Target, the UPF0178 protein EKK64_01225 from Pseudomonadota: MKIYIDADACPKPVKEVIFNIARKATHEIVFVTNQFINLPALPNIRLLQVANTLDAADDEIVKLVENGDLVISNDIPLASQAIEKGAEVITTSGKLFTAQNIKQQLAVRDLMTHLRDNLQITSHSKPFSSQDKRNFANAIQKWLSKKQYEYSTLTQVKKFNDGHDI

Starting nanobody: QVQLQESGGGLVQAGGSLRLSCAASGRLTDDTVTGWFRQAPGKEREFVAAITGSGTKTNYADSVKGRFTISRDNAKNTVYLQMNSLKPEDTAVYYCAAVDLESPNGLDNYWGQGTQVTVSS

Here is the predicted structure of the unmutated complex.
């Protein structure tokens, strides 16, 4: 189980949360970017530098992601492709995307296109806030806790089925 | 945060009318766009209509233009979809969604549970 970070659009406060997770846990964390980023010297965190071309980071994440992995990104097409491979996606503001809800996000993307093309309406993103940082921290901790519980539950079922002394 | 509940679905004969309601329990501001979507069995969820938070701008899918009207009542914190001249191909689950334009690309969005509309021939 790995965590892939689309680092080119990743706010500094989100990186700080991820670095703190890397210090406390053993999950493998991969920052994917066309830029150099200073990362903590930890055994479970690494940089994967990609070409400076459109979608190079997204394409590399989609190539590498596997079932059960987590992706940190705001990019809906990337999220959809990662989810098709059995991953989940958390946005930098703490929204969790899954196979169950990604179709809703695709529908919203289509709405935003209609608003732009027909009404000249676009989103007016506000600055990344302390609440956004807290929401992200809470979302990723909840995701990690869920995966730990699922692993523990599977291990207990297997141990029960195998018996104690066989 | 915003919770949405659709109502007003049901069974209606072709040529008939229904009015769907989308009641919000949270704040719908001028920066919130509310839209109606529908999903027929075996099809992708598709856009139907949208209204701005002020209520001054609306947009419709070509398939419903001239037959459906979206409106809002700010006092009741409710968005309506008036559906006239209904056709069997309008049969679907109808969903309302609220999209926060202050979020990047509308990523902060909220959905209702859906209401079934069935148009018999």
């Amino acid at each position: 189980m790995k965590i892939y970070i689309d680092a080119d659009a990743c706010p500094k406060p989100v990186k700080e949360v991820i670095f703190n997770i890397a210090r406390k846990a053993t999950h493998e964390i991969v920052f994917v970017t066309n830029q150099f980023i200073n990362l903590p010297a930890l055994p479970n965190i690494r940089l994967l530098q990609v070409a400076n071309t459109l979608d190079a980071a997204d394409d590399e994440i989609v190539k590498l992601v596997e079932n059960g992995d987590l992706v940190i990104s705001n990019d809906i097409p990337l999220a959809s492709q990662a989810i098709e491979k059995g991953a989940e996606v958390i946005t930098t503001s703490g929204k969790l995307f899954t196979a169950q809800n990604i179709k809703q996000q695709l529908a919203v993307r289509d709405l935003m296109t209609h608003l732009r093309d027909n009404l000249q309406i676009t989103s007016h993103s506000k600055p990344f806030s302390s609440q956004d940082k807290r929401n992200f921290a809470n979302a990723i901790q909840k995701w990690l806790s869920k995966k730990q519980y699922e692993y523990s539950t599977l291990t207990q079922v297997k141990k029960f089925n195998d018996g104690h002394d066989i | 945060q915003v919770q949405l509940q659709e109502s007003g679905g049901g069974l209606v004969q072709a040529g008939g009318s229904l009015r769907l309601s989308c009641a919000a329990s949270g704040r719908l501001t001028d920066d919130t766009v509310t839209g109606w979507f529908r999903q027929a069995p075996g099809k992708e969820r598709e856009f139907v209509a949208a209204i701005t938070g002020s209520g001054t701008k609306t947009n419709y899918a070509d398939s419903v233009k001239g037959r459906f009207t979206i409106s809002r009542d700010n006092a009741k914190n409710t968005v309506y979809l008036q559906m006239n001249s209904l056709k069997p191909e309008d049969t679907a689950v109808y969903y309302c969604a609220a999209v926060d334009l202050e979020s990047p690309n509308g990523l902060d969005n909220y959905w209702g549970q859906g209401t079934q509309v069935t148009v018999s021939s």

Residues are numbered sequentially along each chain, without an antibody numbering scheme. All structures and changes in binding described here are computed, and none has been checked by experiment.

The site is a largely helical stretch of the target, from Lys103 to Leu119, with neighbouring strands and loops. The nanobody's framework residues Phe37, Phe47 and Trp111 together cover target Gln104, Ala107, Val108, Leu111 and His114, while its Glu44 pairs with target Lys103. Val33 of CDR1 meets target Leu115, and CDR2 reaches Asn118 and Leu119. CDR3 spans the helix and its surroundings, from target Asn74 and Phe97 to the loop bearing Ser123, His124 and Lys126.

Asn109→Ile, in CDR3 of the starting design, is predicted to be severely damaging. The asparagine hydrogen-bonds to target Gln105 and rests against Val108; with isoleucine, no reliable binding pose emerges. A branched hydrocarbon cannot replace the amide's hydrogen bond, which suggests that polarity matters here despite the hydrophobic neighbour.

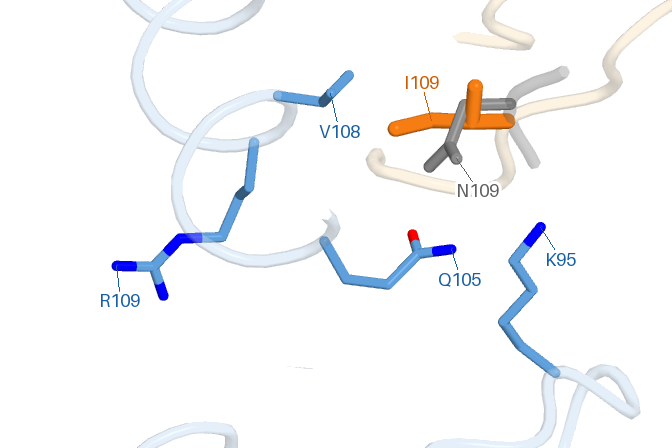
Asn109→Ile beside target Lys95, Gln105, Val108 and Arg109, with the old side chain gray, the new one orange and the target's residues blue. Only one of the repeated predictions is pictured each time, with dashes for its possible hydrogen bonds; the text follows the consensus of the predictions, so the two can differ.

Ser103→Asp/Leu107→Gln, both in CDR3, is predicted to be damaging relative to the start. Leu107 lies against target Asn74, Ile76 and Phe97, whereas glutamine only grazes Ser93, Gly94 and Asn135. Aspartate gives up the serine's faint contact with target Ser123 and Ser125. Binder Pro104 gains contact with Met112, but hydrogen bonds to target Lys126, Ser123 and Gln105 disappear. Placing a polar group at a largely hydrophobic patch is the likely cost, though the swaps are not tested separately.

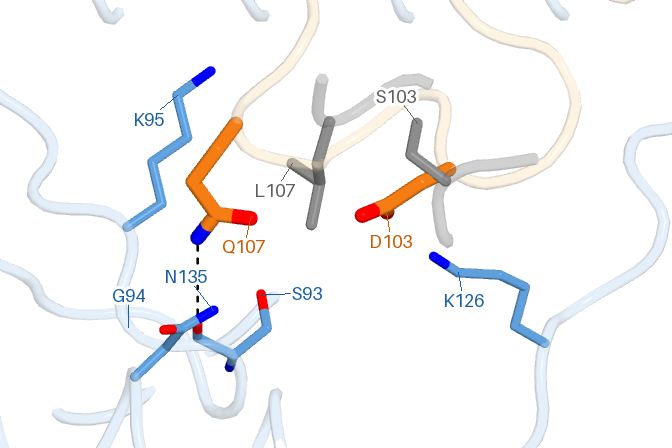
Leu107→Gln/Ser103→Asp, with the old binder superimposed on the new pose, near target Ser93, Gly94, Lys95, Lys126 and Asn135.

The CDR3 pair Pro104→Ala/Tyr110→Asn is predicted to be tolerated, performing about as well as the start. Alanine, like proline, skims target Ser123 and Ser125, and asparagine loses only the tyrosine's marginal contact with Lys95. Neither original side chain appears to contribute much. The starting design is retained.

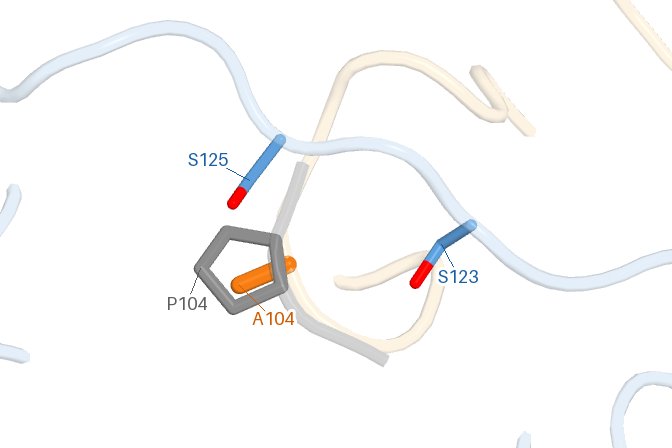
Pro104→Ala next to target Ser123 and Ser125.

With Ala50→Ser/Leu107→Phe, the change is predicted to be advantageous. Phenylalanine keeps the leucine's contacts with target Asn74, Ile76 and Phe97 and extends to Thr91, plausibly because a broad aromatic ring fills the patch better. In CDR2, serine only brushes target Leu111 and Leu115, as alanine did. Binder Asn59 now hydrogen-bonds to target Asn118 instead of packing there, and both it and Lys57 lose their packing against Leu119. The contacts point toward the phenylalanine, but the credit belongs to the pair. Both swaps are carried forward in what is now the best design so far.

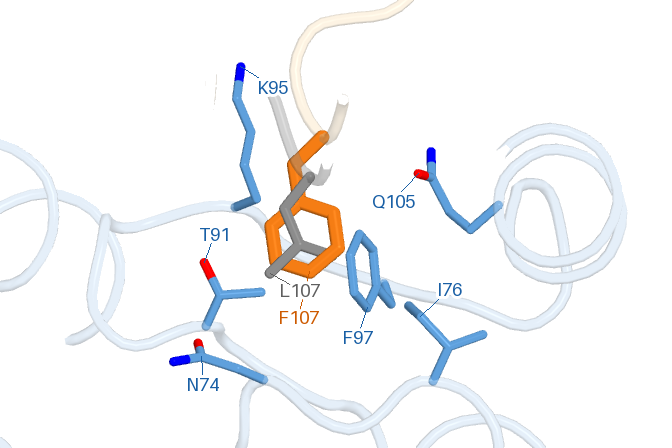
Leu107→Phe among target Asn74, Ile76, Thr91, Lys95, Phe97 and Gln105.

Added to that design, Glu102→Asn/Gly106→Asp in CDR3 is predicted to be highly damaging. In the best design so far, Glu102 forms a salt bridge with target Lys126 and leans on His124, while Gly106 sits lightly against Val108, Met112 and Ser123. The variant has no dependable pose. Asparagine removes the charge that complements the lysine, and aspartate brings charge and bulk close to hydrophobic residues; either could be responsible.

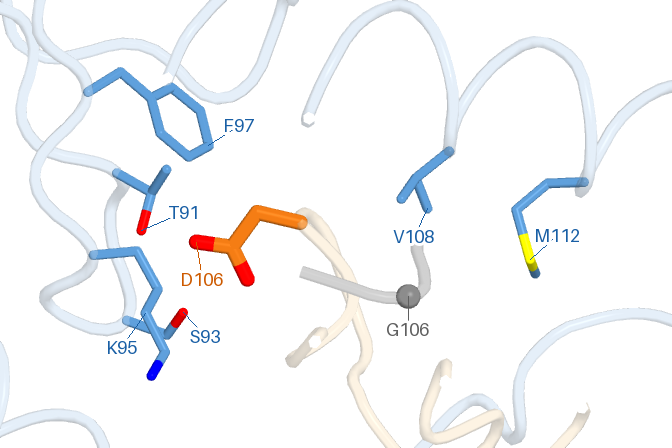
Gly106→Asp, overlaid on the earlier design's pose, with target Thr91, Ser93, Lys95, Phe97, Val108 and Met112.

Asn109→Leu is predicted to be very damaging compared with the best design so far. The hydrogen bond to target Gln105 again becomes impossible, and the model finds no convincing complex. Leucine is close to asparagine in shape and lacks isoleucine's branch next to the backbone, so the missing amide is the simplest explanation for both results.

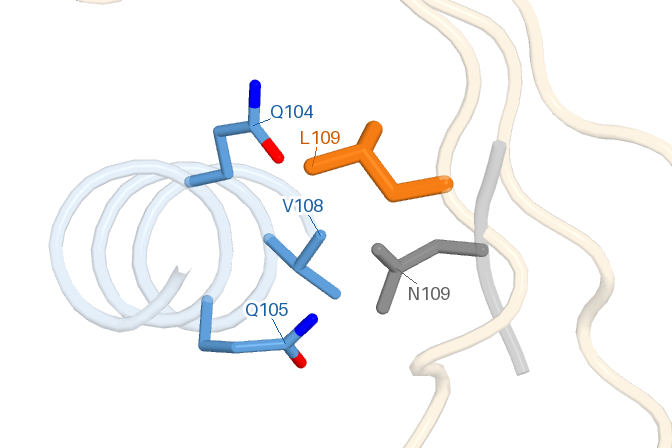
Asn109→Leu facing target Gln104, Gln105 and Val108.

For Val99→Tyr/Asp108→Met, at the two ends of CDR3, the predicted effect is strongly damaging. Val99 nestles against target Val108 and Leu111, and binder Asp108 forms a salt bridge with target Lys95. After the swaps, the nanobody cannot be placed with confidence. Tyrosine may be too large for the valine's place on the helix, and methionine cannot pair with a positive charge, but their shares of the loss are unknown.

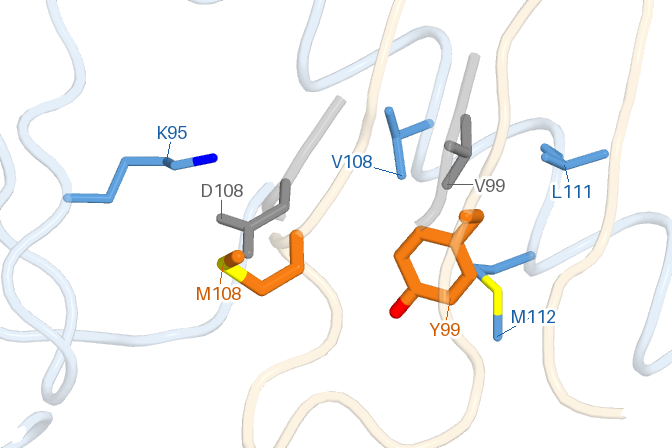
Val99→Tyr/Asp108→Met with target Lys95, Val108, Leu111 and Met112.

Leu101→Tyr/Asn109→His, also in CDR3, is predicted to be severely damaging. Leu101 ordinarily contacts target Met112 and makes a backbone-to-backbone hydrogen bond with His124, while Asn109 engages Gln105. No trustworthy pose remains to show what the rings do. Tyrosine might crowd the backbone pairing, and histidine, although able to hydrogen-bond, might not reproduce the amide's geometry.

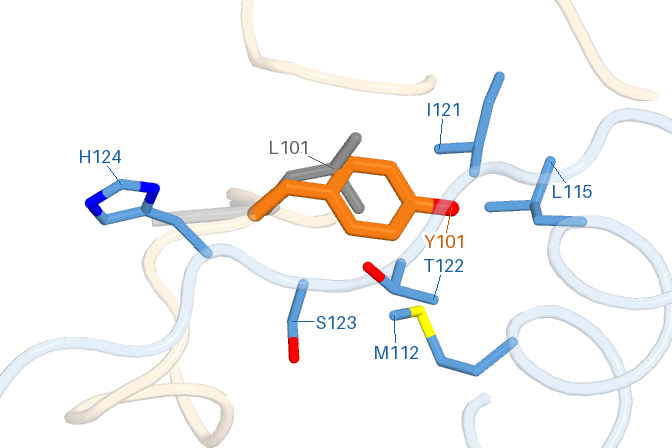
Leu101→Tyr, overlaid on the earlier design's pose, near target Met112, Leu115, Ile121, Thr122, Ser123 and His124.

Combining CDR1 and CDR2 swaps, Val33→Tyr/Thr52→Ser is predicted to be very damaging. Tyrosine still meets target Leu115, and serine loses only a glancing contact with Ile121. The larger changes lie elsewhere: binder Asn59 trades its hydrogen bond to Asn118 for packing against His114, and the bonds from binder Leu101 and Asn105 to target His124 and Ser123 are lost. The bulky ring may shift the nanobody enough to break these distant bonds.

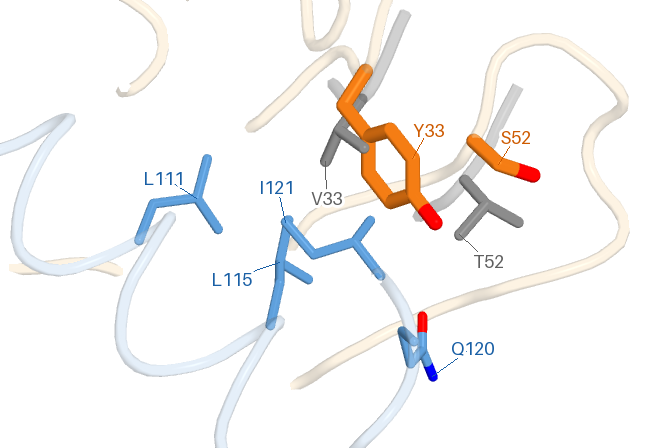
Val33→Tyr/Thr52→Ser beside target Leu111, Leu115, Gln120 and Ile121.

Lys57→Glu in CDR2 is predicted to be tolerated, with essentially no change. Both side chains make only passing contact with target Leu119 and Ile121, and binder Asn59 adds packing against Asn118. Indifference to a charge reversal suggests an exposed position with no charged partner. The swap is not kept.

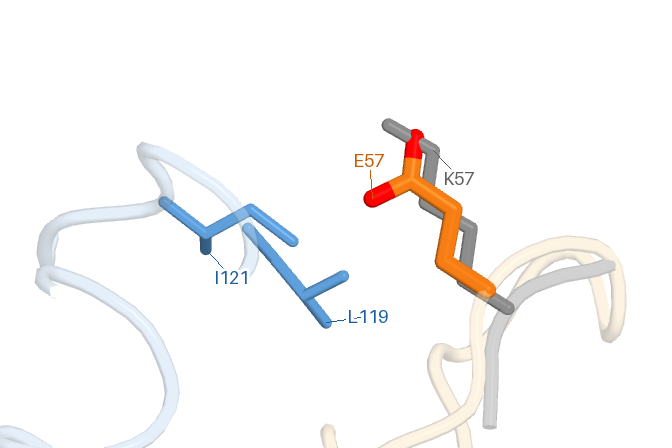
Lys57→Glu near target Leu119 and Ile121.

The adjacent CDR3 swaps Asn105→Val/Gly106→Phe are predicted to be heavily damaging. Asn105 has a hydrogen bond to target Ser123 involving the backbone, and Gly106 lies just off Val108 and Met112. The variant yields no credible pose. There may be little room for a ring in place of glycine, or the loop may need the backbone conformations that glycine and asparagine adopt readily.

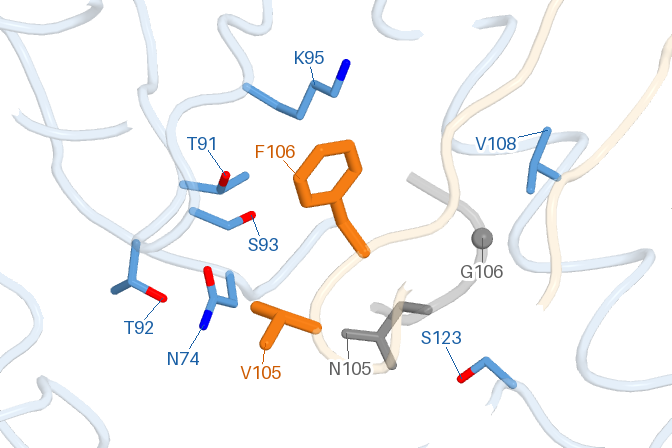
Gly106→Phe/Asn105→Val, overlaid on the earlier design's pose, with target Asn74, Thr91, Thr92, Ser93, Lys95, Val108 and Ser123.

Lys57→Asn/Gly106→Asn is predicted to be damaging, though less drastically. Asn57 reaches target Gln120, Asn106 presses against Met112, and binder Leu101 adds contact with Ile121. However, the hydrogen bonds from binder Asn59 to Asn118 and from Asn105 to Ser123 are lost. Since position 57 accepts glutamate, suspicion falls on replacing the glycine, although no design tests that alone.

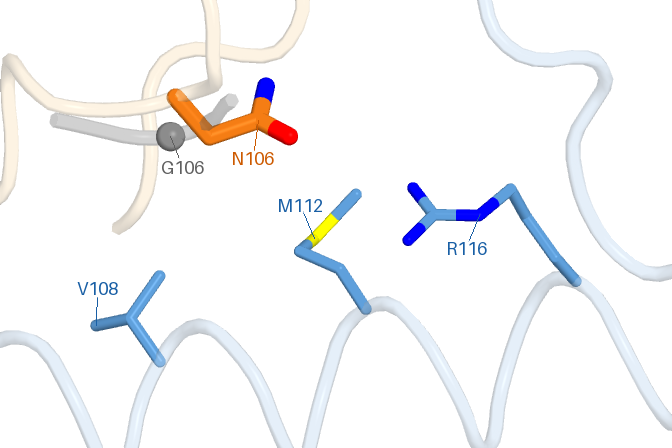
Gly106→Asn next to target Val108, Met112 and Arg116.

On its own, Pro104→Leu in CDR3 is predicted to be advantageous. Proline scarcely reaches target Ser93 and Ser123, whereas leucine packs against Asn74, part of the surface already engaged by binder Phe107. Extra reach is the likely benefit, consistent with the lack of gain in the earlier design carrying a short alanine here. The hydrogen bond from binder Asn105 to Ser123 disappears, so it is evidently dispensable. Leu104 joins Ser50 and Phe107 in the best design so far.

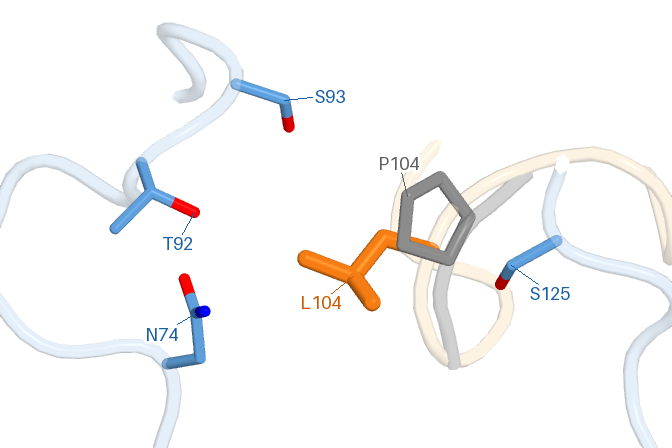
Pro104→Leu with target Asn74, Thr92, Ser93 and Ser125.

Against this design, Ser50→Met/Ser103→Ala is predicted to be severely damaging. Ser50 in CDR2 lies lightly against target Leu111 and Leu115, and Ser103 in CDR3 against Ser123 and Ser125; the variant has no reliable pose. Such faint contacts do not explain so large a loss. Methionine may overfill a space that accepts alanine or serine, or Ser103 may help shape its loop.

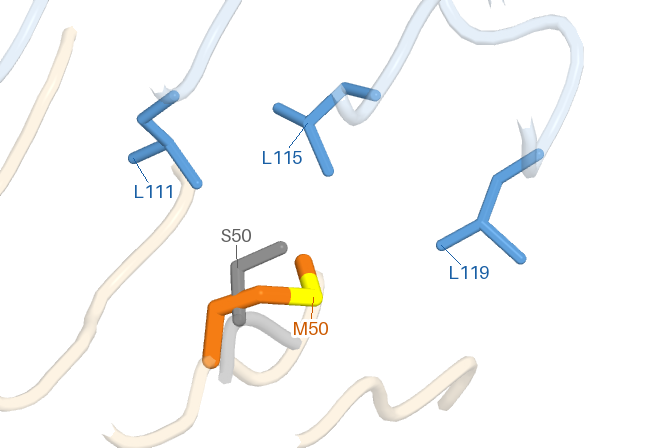
Ser50→Met facing target Leu111, Leu115 and Leu119.

Shortening a CDR3 side chain with Leu101→Ala is predicted to be damaging. Alanine only grazes target Met112 and Ile121, and the backbone hydrogen bond to His124 is gone. Binder Phe47 and Asn59 also lose their hold on target His114 and Asn118. New contacts, from binder Lys57 to Gln120, Val99 to Met112 and the Glu102 backbone to Lys126, do not compensate. The leucine probably both covers Met112 and steadies the adjoining backbone.

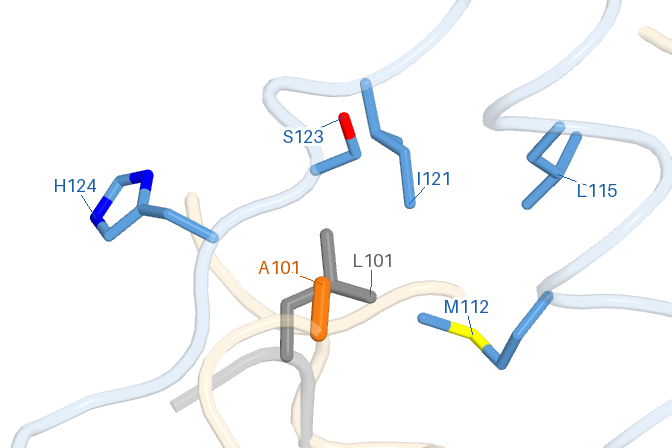
Leu101→Ala among target Met112, Leu115, Ile121, Ser123 and His124.

The best design overall carries Ala50→Ser/Pro104→Leu/Leu107→Phe. It is predicted to bind better than the start, with a confidently modelled interface.

Final nanobody: QVQLQESGGGLVQAGGSLRLSCAASGRLTDDTVTGWFRQAPGKEREFVASITGSGTKTNYADSVKGRFTISRDNAKNTVYLQMNSLKPEDTAVYYCAAVDLESLNGFDNYWGQGTQVTVSS

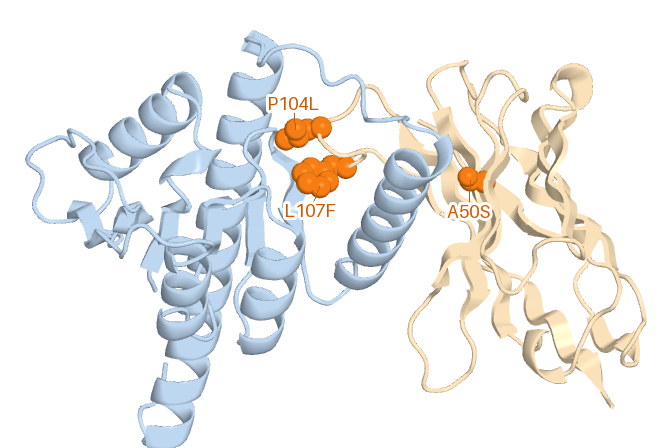
The final complex, with the target pale blue, the binder pale orange and the side chains that differ from the start as orange spheres.

The predictions favor a binder that covers the target's helix with close-fitting hydrophobic groups. Framework Phe37, Phe47 and Trp111, never varied here, supply the broad surface, joined by Arg45 against target Ala107. Compact valines at binder positions 33 and 99 suit target Leu115 and Val108, and a leucine at 101 covers Met112 while its backbone pairs with His124. The predicted gains come with added bulk around target Asn74: leucine at binder position 104 and, alongside Ser50, phenylalanine at 107, which also reaches Ile76, Thr91 and Phe97.

Around that core, the predictions favor matched polar partners: above all Asn109 for target Gln105, together with Asn59 for Asn118 and, on evidence from paired swaps, Glu102 for Lys126 and Asp108 for Lys95. Binder positions 57 and 110 appear permissive. They disfavor hydrophobic replacements for Asn109 and shortening of Leu101. Less certainly, because these swaps came in pairs, they argue against a polar residue at 107, large side chains at 33, 50 or 99, and replacing Gly106.